# Reshaping a nanobody against phosphoribosylpyrophosphate synthetase

A loop tyrosine, its broad ring in the company of several aspartates, stood out at this site on phosphoribosylpyrophosphate synthetase from Bacteroidota. The rest of the site ran across a helix and neighboring strands. All structures and changes in binding described here were computed, not measured.

Target sequence: MQYEIPSTDADMKTLSSCINKLASDGYTEQFQISEDGLLSSGKGKNYRPEQVHVVNFFRFEGSSDPDDNSILYAIETDGGEKGTLTDAYGTYADPRVGKFMKEVEDISKKK

Starting nanobody: DVQLVESGGGLVQPGGSLRLSCAASESITSSNYYAWYRQGPGEQRELVAVIGSGGKTDYADSVKGRFTISRDNAKNMVYLLMSNLRPEDTAVYYCNRLNSGPWGQGTQVTVSS

Computed backbone of the complex, before any changes:
């Protein structure tokens, strides 16, 4: 990850406002994790962890249920795509997302 | 891949109401995030509502208090109830699962007197 603490300004308080702000900054692609890596939904292209750069991330907590937490990654790829990946945090988290992002982080530290 | 088909759009007067539907090709689960987006003429696509894990909802400020997102897991449906519609709500509305495949054709909503 690009391991900065997330901004706390008004545009970044909720998942929807953060997604919309990032889209206005050019992060319009929706990513997902597939068996072959980070998949760009619009382009159908898979990226390996060494091709992926997390430029920021944001954590959002549910008001009354800790299982409602979510995390949003702002991502740039070596293929020139900018977009986001949303995951749950905690019980509903996708373990493939966590594994992939850990590998991205580990590669970043080795440089 | 999940296919999501939007319907329920149309022409409506200002102040009117409309319910959009989103039919999914696979089972809808409470662990996935589903969202409605809209794109007006010459505008960037905007997320307007999301329903996530545990049924939590979140709304863009532009629609808060007027739009309600919901889902029916048994019917594989996601809905957007739009009330007190304004001309600026005119757009093509898209349903999508967050972190999911390409956009569908959408459903046109036109709010005009």
């Amino acid at each position: 990850m690009q391991y900065e603490i997330p901004s706390t300004d008004a545009d970044m308080k909720t998942l929807s406002s953060c997604i919309n702000k990032l889209a206005s900054d050019g992060y319009t692609e929706q990513f997902q994790i597939s068996e072959d890596g980070l998949l760009s939904s619009g382009k159908g292209k898979n990226y390996r962890p060494e091709q992926v750069h997390v430029v920021n991330f944001f954590r959002f907590e549910g008001s009354s249920d800790p299982d409602d937490n979510s995390i949003l990654y702002a991502i740039e790829t070596d293929g020139g795509e900018k977009g986001t990946l949303t995951d749950a945090y905690g019980t509903y988290a996708d373990p493939r997302v966590g594994k992939f992002m850990k590998e991205v982080e580990d590669i970043s530290k080795k440089k | 891949d999940v296919q999501l088909v939007e319907s329920g759009g149309g022409l409506v007067q200002p102040g009117g109401s409309l319910r959009l539907s989103c039919a999914a090709s696979e089972s809808i689960t409470s662990s996935n995030y589903y969202a409605w987006y809209r794109q007006g003429p010459g505008e960037q696509r905007e997320l307007v509502a999301v329903i996530g894990s545990g049924g939590k909802t979140d709304y863009a400020d532009s629609v808060k208090g007027r739009f309600t997102i919901s889902r029916d897991n048994a019917k594989n449906m996601v809905y957007l109830l739009m009330s007190n519609l304004r001309p600026e709500d005119t757009a093509v509305y898209y349903c999508n699962r967050l972190n999911s495949g390409p956009w569908g054709q959408g459903t046109q909503v036109t709010v005009s007197s």

Residues are numbered sequentially along each chain, not by an antibody convention. Initially, the binder's CDR1 loop met target Leu15, Ser70 and Tyr92, CDR2 reached Ser16 and the acidic loop around Asp68, and CDR3 lay against the strands carrying Gln30 and Thr86. Each mutant was compared with its parent sequence, the best design up to that point. Replaced residues always belong to the binder.

## 1. Positions 32 and 53

With arginine in place of both Asn32 and Ser53, the modelled interface was plausibly more stable. Asn32 had lacked a steady partner, whereas Arg32 lay against target Ala88 and Tyr92 and hydrogen-bonded to the backbones of Asp67 and Tyr92. Arg53 gave up serine's backbone bond to Asp67 and its Tyr92 contact, but both arginines formed salt bridges with Asp67, and the CDR2 backbone gained bonds to target Asp68. Positive charge probably suited this acidic loop. Both replacements were kept.

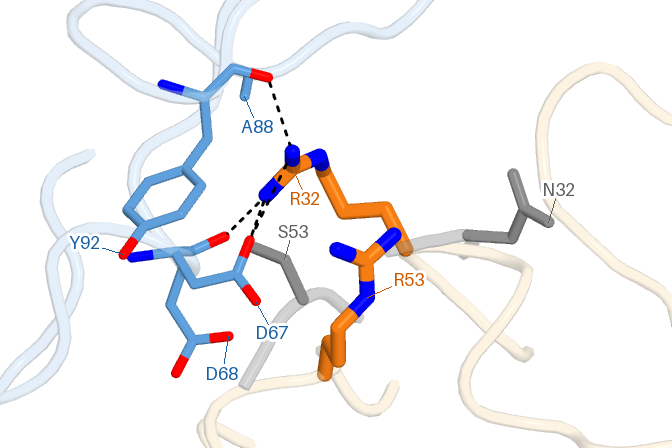
Arginines in place of Asn32 and Ser53 near target Asp67, Asp68, Ala88 and Tyr92, with old side chains gray, new ones orange and target residues blue. Only one of the repeated predictions is pictured each time, with dashes for its possible hydrogen bonds; the text goes by what most predictions agree on, which may be fewer bonds.

## 2. Position 100

In this binder, threonine in place of Ser100 did not appreciably alter predicted binding. Serine's backbone hydrogen bonds to target Gln30 and Ser41 disappeared, as did binder Tyr59's bond to Ser16. However, the backbone of binder Asn99 picked up Ser41, perhaps compensating. The parent sequence stayed.

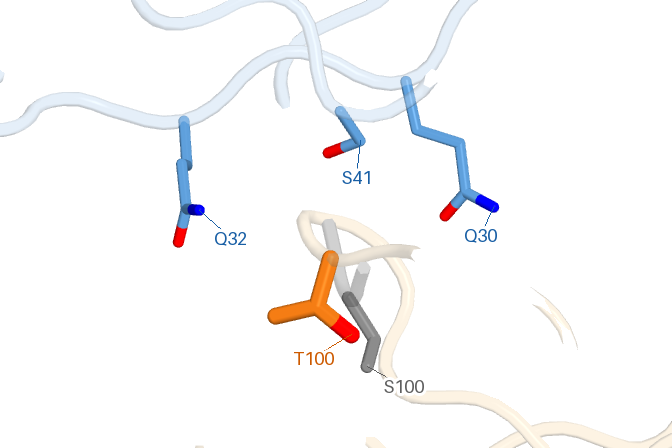
Threonine in place of Ser100, with target Gln30, Gln32 and Ser41.

## 3. Positions 52, 55, 99 and 100

With aspartate in place of Gly52 and Gly55, tyrosine in place of Asn99 and valine in place of Ser100, the predicted association seemed to deteriorate sharply. The mutant could not be placed reliably, so its contacts were unknown. Both glycines had adjoined target Asp68, which might repel added acids, and Asn99 had bonded to the backbone of target Thr86. The set was discarded.

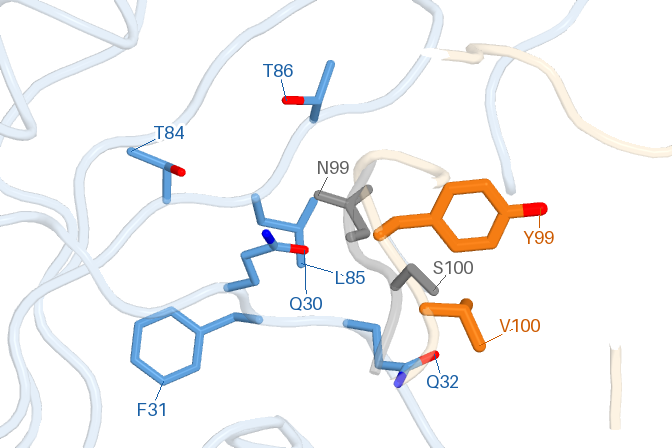
Tyrosine and valine in place of Asn99 and Ser100, overlaid on the parent's pose near target Gln30 and Thr86.

## 4. Positions 58 and 59

With isoleucine in place of Asp58 and valine in place of Tyr59, computed binding came out far weaker than for the parent sequence, which was retained. No trustworthy arrangement emerged. Asp58 had hydrogen-bonded to target Thr14, Leu15 and Ser16, and Tyr59's backbone to Ser16. Isoleucine's side chain cannot form such bonds, a likely contributor.

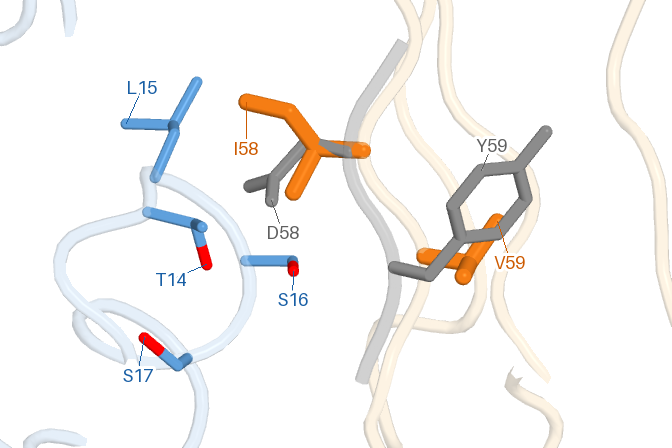
Isoleucine and valine in place of Asp58 and Tyr59, with target Thr14 through Ser17.

## 5. Positions 33, 56, 98 and 100

With phenylalanine in place of Tyr33, glycine in place of Lys56, isoleucine in place of Leu98 and tyrosine in place of Ser100, the modelled interface was plausibly more stable. Phe33 kept target Ser70 and Thr86 and added Asp68 and Ala88. The others shed target contacts: Gly56 retained only its backbone bond to Asp68, Ile98 lost Ile19, and Tyr100 ceded the Ser41 bond to binder Asn99. A better-seated ring at 33 may have helped, though its effect was not isolated. All four were carried forward.

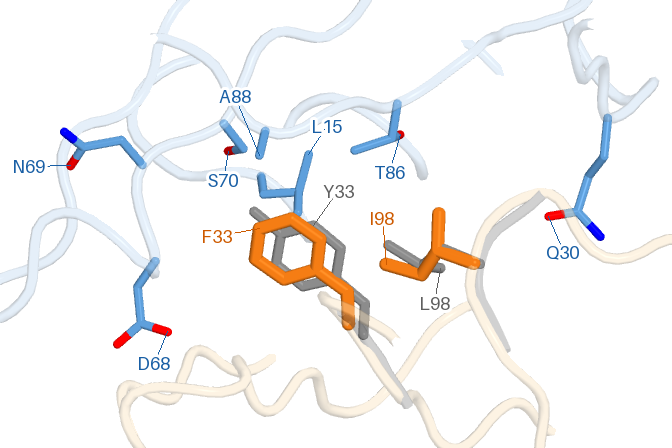
Phenylalanine and isoleucine in place of Tyr33 and Leu98, with target Asp68, Ser70, Thr86 and Ala88.

## 6. Positions 32, 33, 55 and 58

Isoleucine in place of Arg32 and Phe33, leucine in place of Gly55 and asparagine in place of Asp58 together reduced predicted binding. Ile32 lost target Ala88 and Tyr92, and Ile33 only grazed Leu15 and Thr86. Leu55 remained marginal, while Asn58 preserved hydrogen bonding to target Ser16. The CDR1 losses seemed the likelier cause, and nothing was kept.

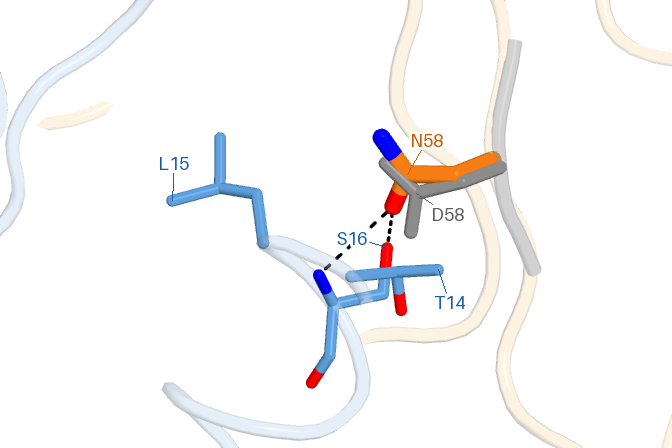
Asparagine in place of Asp58, with target Thr14, Leu15 and Ser16.

## 7. Position 52

With phenylalanine in place of Gly52, the predicted association seemed to improve. This CDR2 glycine had scarcely reached target Asp68, whereas the ring rested against both Asp68 and Leu15. It probably filled vacant space and gave the leucine a nonpolar partner. Phe52 joined the parent sequence.

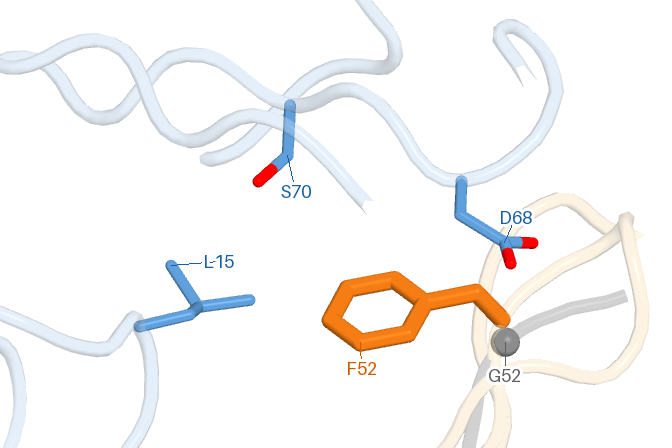
Phenylalanine in place of Gly52, with target Leu15, Asp68 and Ser70.

## 8. Position 58

With proline in place of Asp58, computed binding came out far weaker than for the parent sequence. Aspartate's side-chain bonds to target Leu15 and Ser16 gave way to a backbone bond to Ser16. Those residues begin a helix, where exposed backbone amides welcome a carboxylate, and proline presumably forfeited that match. Asp58 stayed.

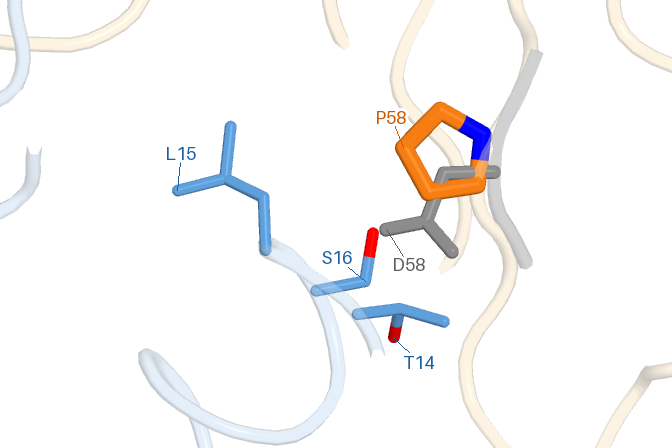
Proline in place of Asp58, with target Thr14, Leu15 and Ser16.

## 9. Positions 33 and 56

With leucine in place of Phe33 and asparagine in place of Gly56, the modelled interface was plausibly less stable. Asn56 added a hydrogen bond to target Asp68, but Leu33 only brushed the surface, where the ring had covered Ser70 and Thr86 through Ala88. Binder Arg32 also lost target Ala88, Tyr92 and Asp94. These losses apparently outweighed the new bond, and the pair was dropped.

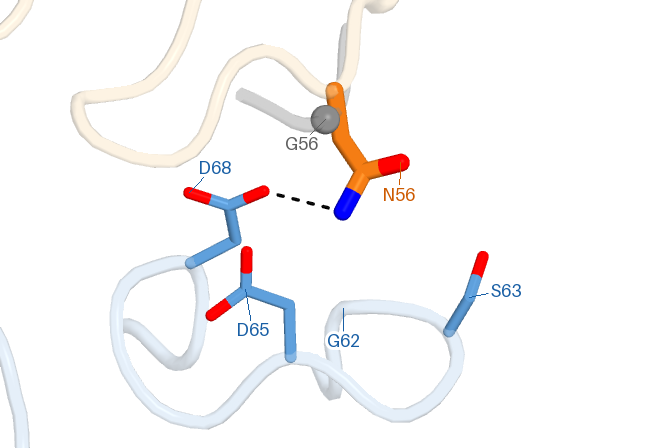
Asparagine in place of Gly56, with target Gly62, Ser63, Asp65 and Asp68.

## 10. Positions 32, 52, 58 and 101

Tyrosine in place of Arg32, histidine in place of Phe52, valine in place of Asp58 and phenylalanine in place of Gly101 greatly reduced predicted binding. Phe101 spread over target Gln30 to Gln32 and Leu39 to Ser41, but its CDR3 neighbors lost backbone bonds. Tyr32 surrendered arginine's salt bridge, by then with target Asp87, and His52 traded Leu15 for a bond to the Asp68 backbone. Val58 made none of aspartate's hydrogen bonds. Extra contact apparently could not offset the lost polar pairings, so the parent sequence stood.

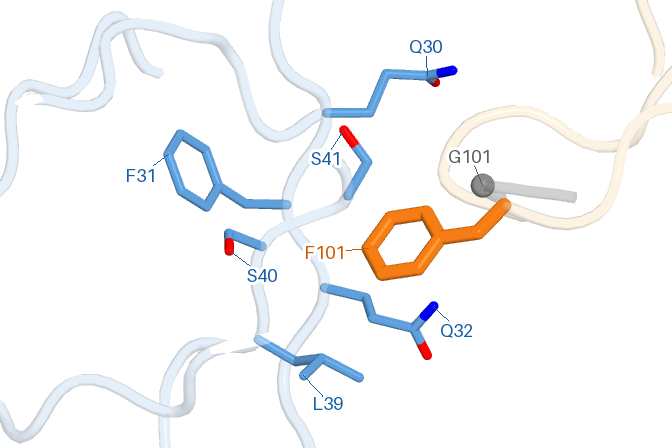
Phenylalanine in place of Gly101, with target Gln30 through Gln32 and Leu39 through Ser41.

## 11. Positions 99 and 101

With glutamine in place of Asn99 and aspartate in place of Gly101, the predicted association seemed to deteriorate. Gln99 still bonded to target Thr86 but lost the Phe31 contact and its backbone bonds to Gln30 and Ser41. Asp101 found no lasting partner. The longer amide may have shifted CDR3, and neither replacement was kept.

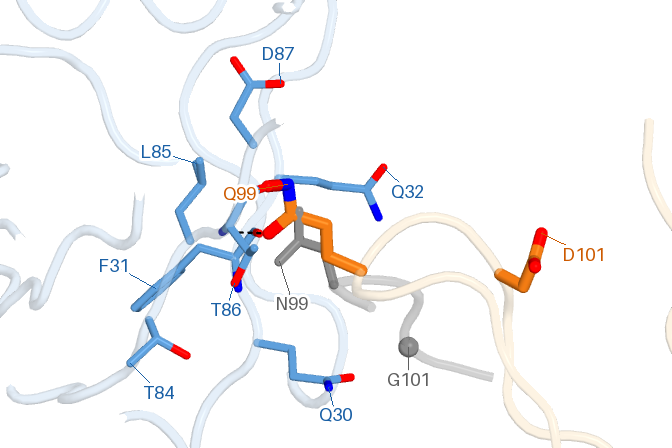
Glutamine and aspartate in place of Asn99 and Gly101, with target Gln30, Phe31 and Thr86.

## 12. Positions 99 and 100

With valine in place of Asn99 and asparagine in place of Tyr100, computed binding came out weaker than for the parent sequence. Val99 touched target Thr86 without any of asparagine's hydrogen bonds, and Asn100 lost the backbone bond to Gln30. CDR3 probably needed polar anchoring as well as contact. Both were discarded.

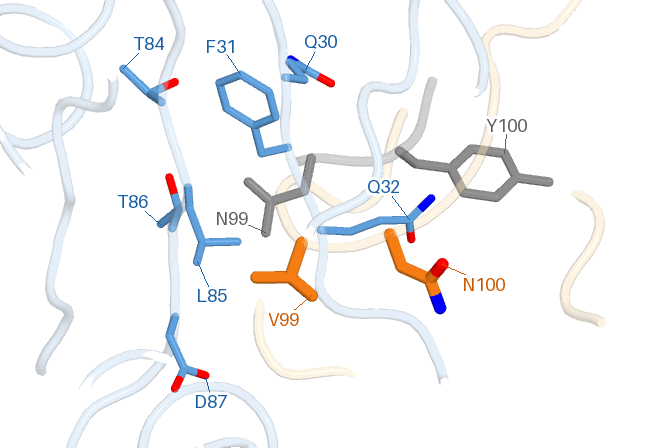
Valine and asparagine in place of Asn99 and Tyr100, with target Gln30, Gln32 and Thr86.

## 13. Positions 33, 55, 98 and 100

With isoleucine in place of Phe33, glutamate in place of Gly55, leucine in place of Ile98 and arginine in place of Tyr100, the modelled interface was plausibly less stable. Ile33 merely skimmed target Thr86, and Glu55 lost the backbone bond to Asp68. Leu98 kept target Thr86, while Arg100 exchanged a Gln30 bond for one to Gln32. Binder Arg32 again lost contacts, suggesting that the neighboring ring had supported it. The parent sequence remained.

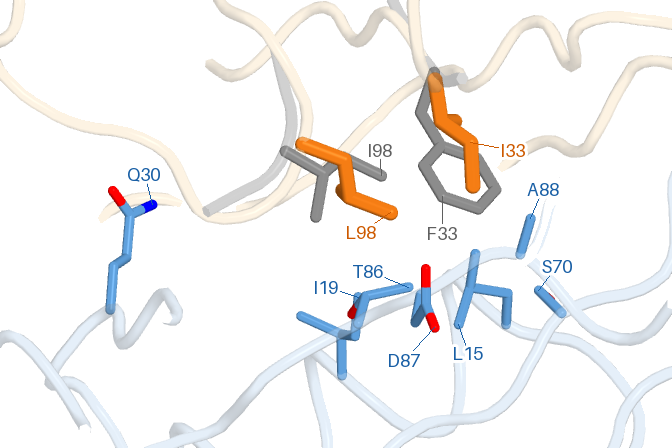
Isoleucine and leucine in place of Phe33 and Ile98, with target Leu15, Ser70 and Thr86.

## 14. Positions 34 and 54

Leucine in place of Tyr34 and histidine in place of Gly54 boosted predicted binding. His54 preserved glycine's backbone bond to target Asp68, added a side-chain bond to it, and nestled among Asp65, Asp67 and Tyr92. A polar ring able to donate hydrogen bonds probably suited this acidic patch. Position 34 had no steady target contact before or after, although an indirect effect remained possible. Both were carried forward.

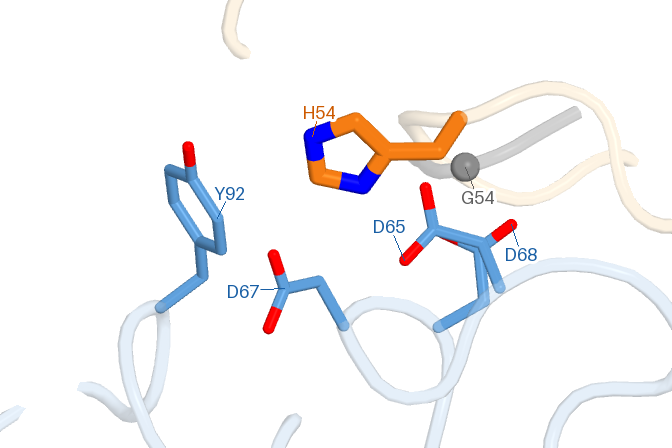
Histidine in place of Gly54, with target Asp65, Asp67, Asp68 and Tyr92.

## 15. Position 58

With tyrosine in place of Asp58, the predicted association seemed to deteriorate severely. Hydrogen bonds to target Thr14, Leu15 and Ser16 gave way to glancing contacts, and binder His54 and Gly55 lost backbone bonds to target Asp68. The bulky ring may have dislodged CDR2 more widely. Aspartate was retained.

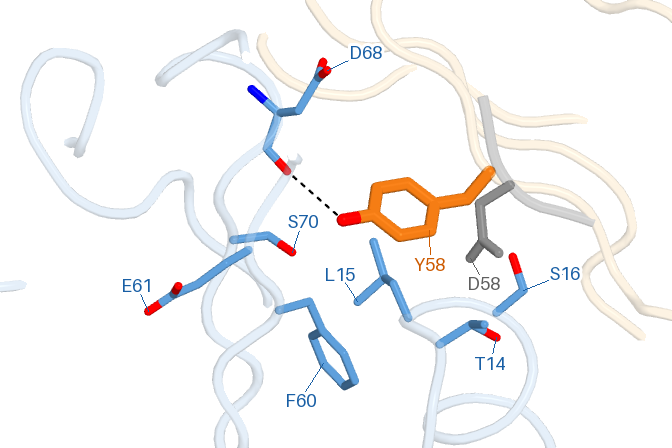
Tyrosine in place of Asp58, with target Thr14, Ser16, Glu61 and Asp68.

## 16. Positions 33 and 101

With leucine in place of Phe33 and histidine in place of Gly101, computed binding came out weaker than for the parent sequence. His101 settled against target Ser41, but Leu33 kept only Leu15 and Thr86, losing Ser70, Asp87 and Ala88. Binder Arg32 moved from target Tyr92 and Asp94 toward Ser70, and His54 lost its side-chain bond to Asp68. Removing the ring again seemed costly, and the pair was dropped.

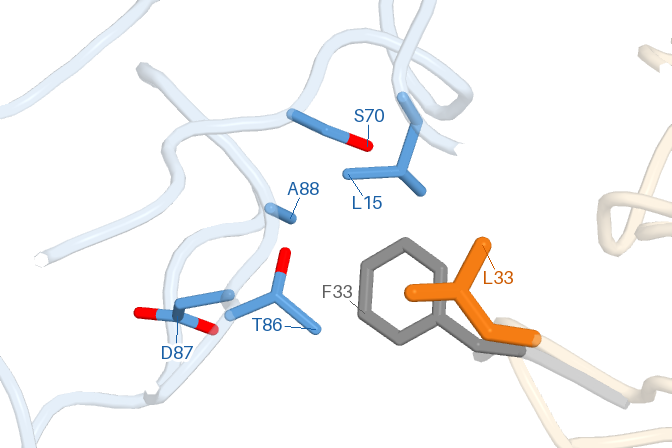
Leucine in place of Phe33, with target Leu15, Ser70 and Thr86 through Ala88.

## The resulting design

Mutant 14 was the best overall, with a confidently modelled interface and far better predicted binding than the start. It carried Arg32, Phe33, Leu34, Phe52, Arg53, His54, Gly56, Ile98 and Tyr100.

Final sequence: DVQLVESGGGLVQPGGSLRLSCAASESITSSRFLAWYRQGPGEQRELVAVIFRHGGTDYADSVKGRFTISRDNAKNMVYLLMSNLRPEDTAVYYCNRINYGPWGQGTQVTVSS

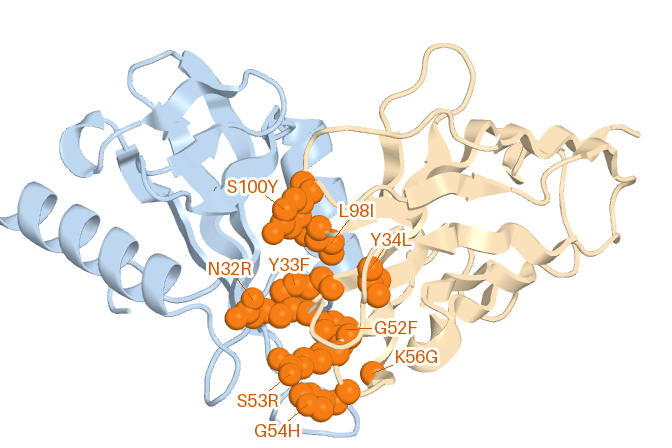
The final complex, with the target pale blue, the binder pale orange and side chains differing from the start as orange spheres.

## What this target wants from a binder

The clearest lessons came from single replacements. The predictions favored binder Asp58, bonding to the start of the target helix, and Phe52, resting against target Leu15 and Asp68.

Grouped replacements gave less direct support to phenylalanine at binder position 33, arginines at 32 and 53 beside the acidic patch, histidine at 54, and a short amide at 99 facing target Thr86. The favored designs also kept backbone hydrogen bonds from CDR2 to target Asp68 and from CDR3 to Gln30 and Ser41.

The predictions argued against nonpolar or aromatic residues at 58 and, more tentatively, against aliphatic residues at 33, acids near target Asp68, and replacing Arg32, Asn99 or Gly101. They favored added contact when the main existing anchors survived.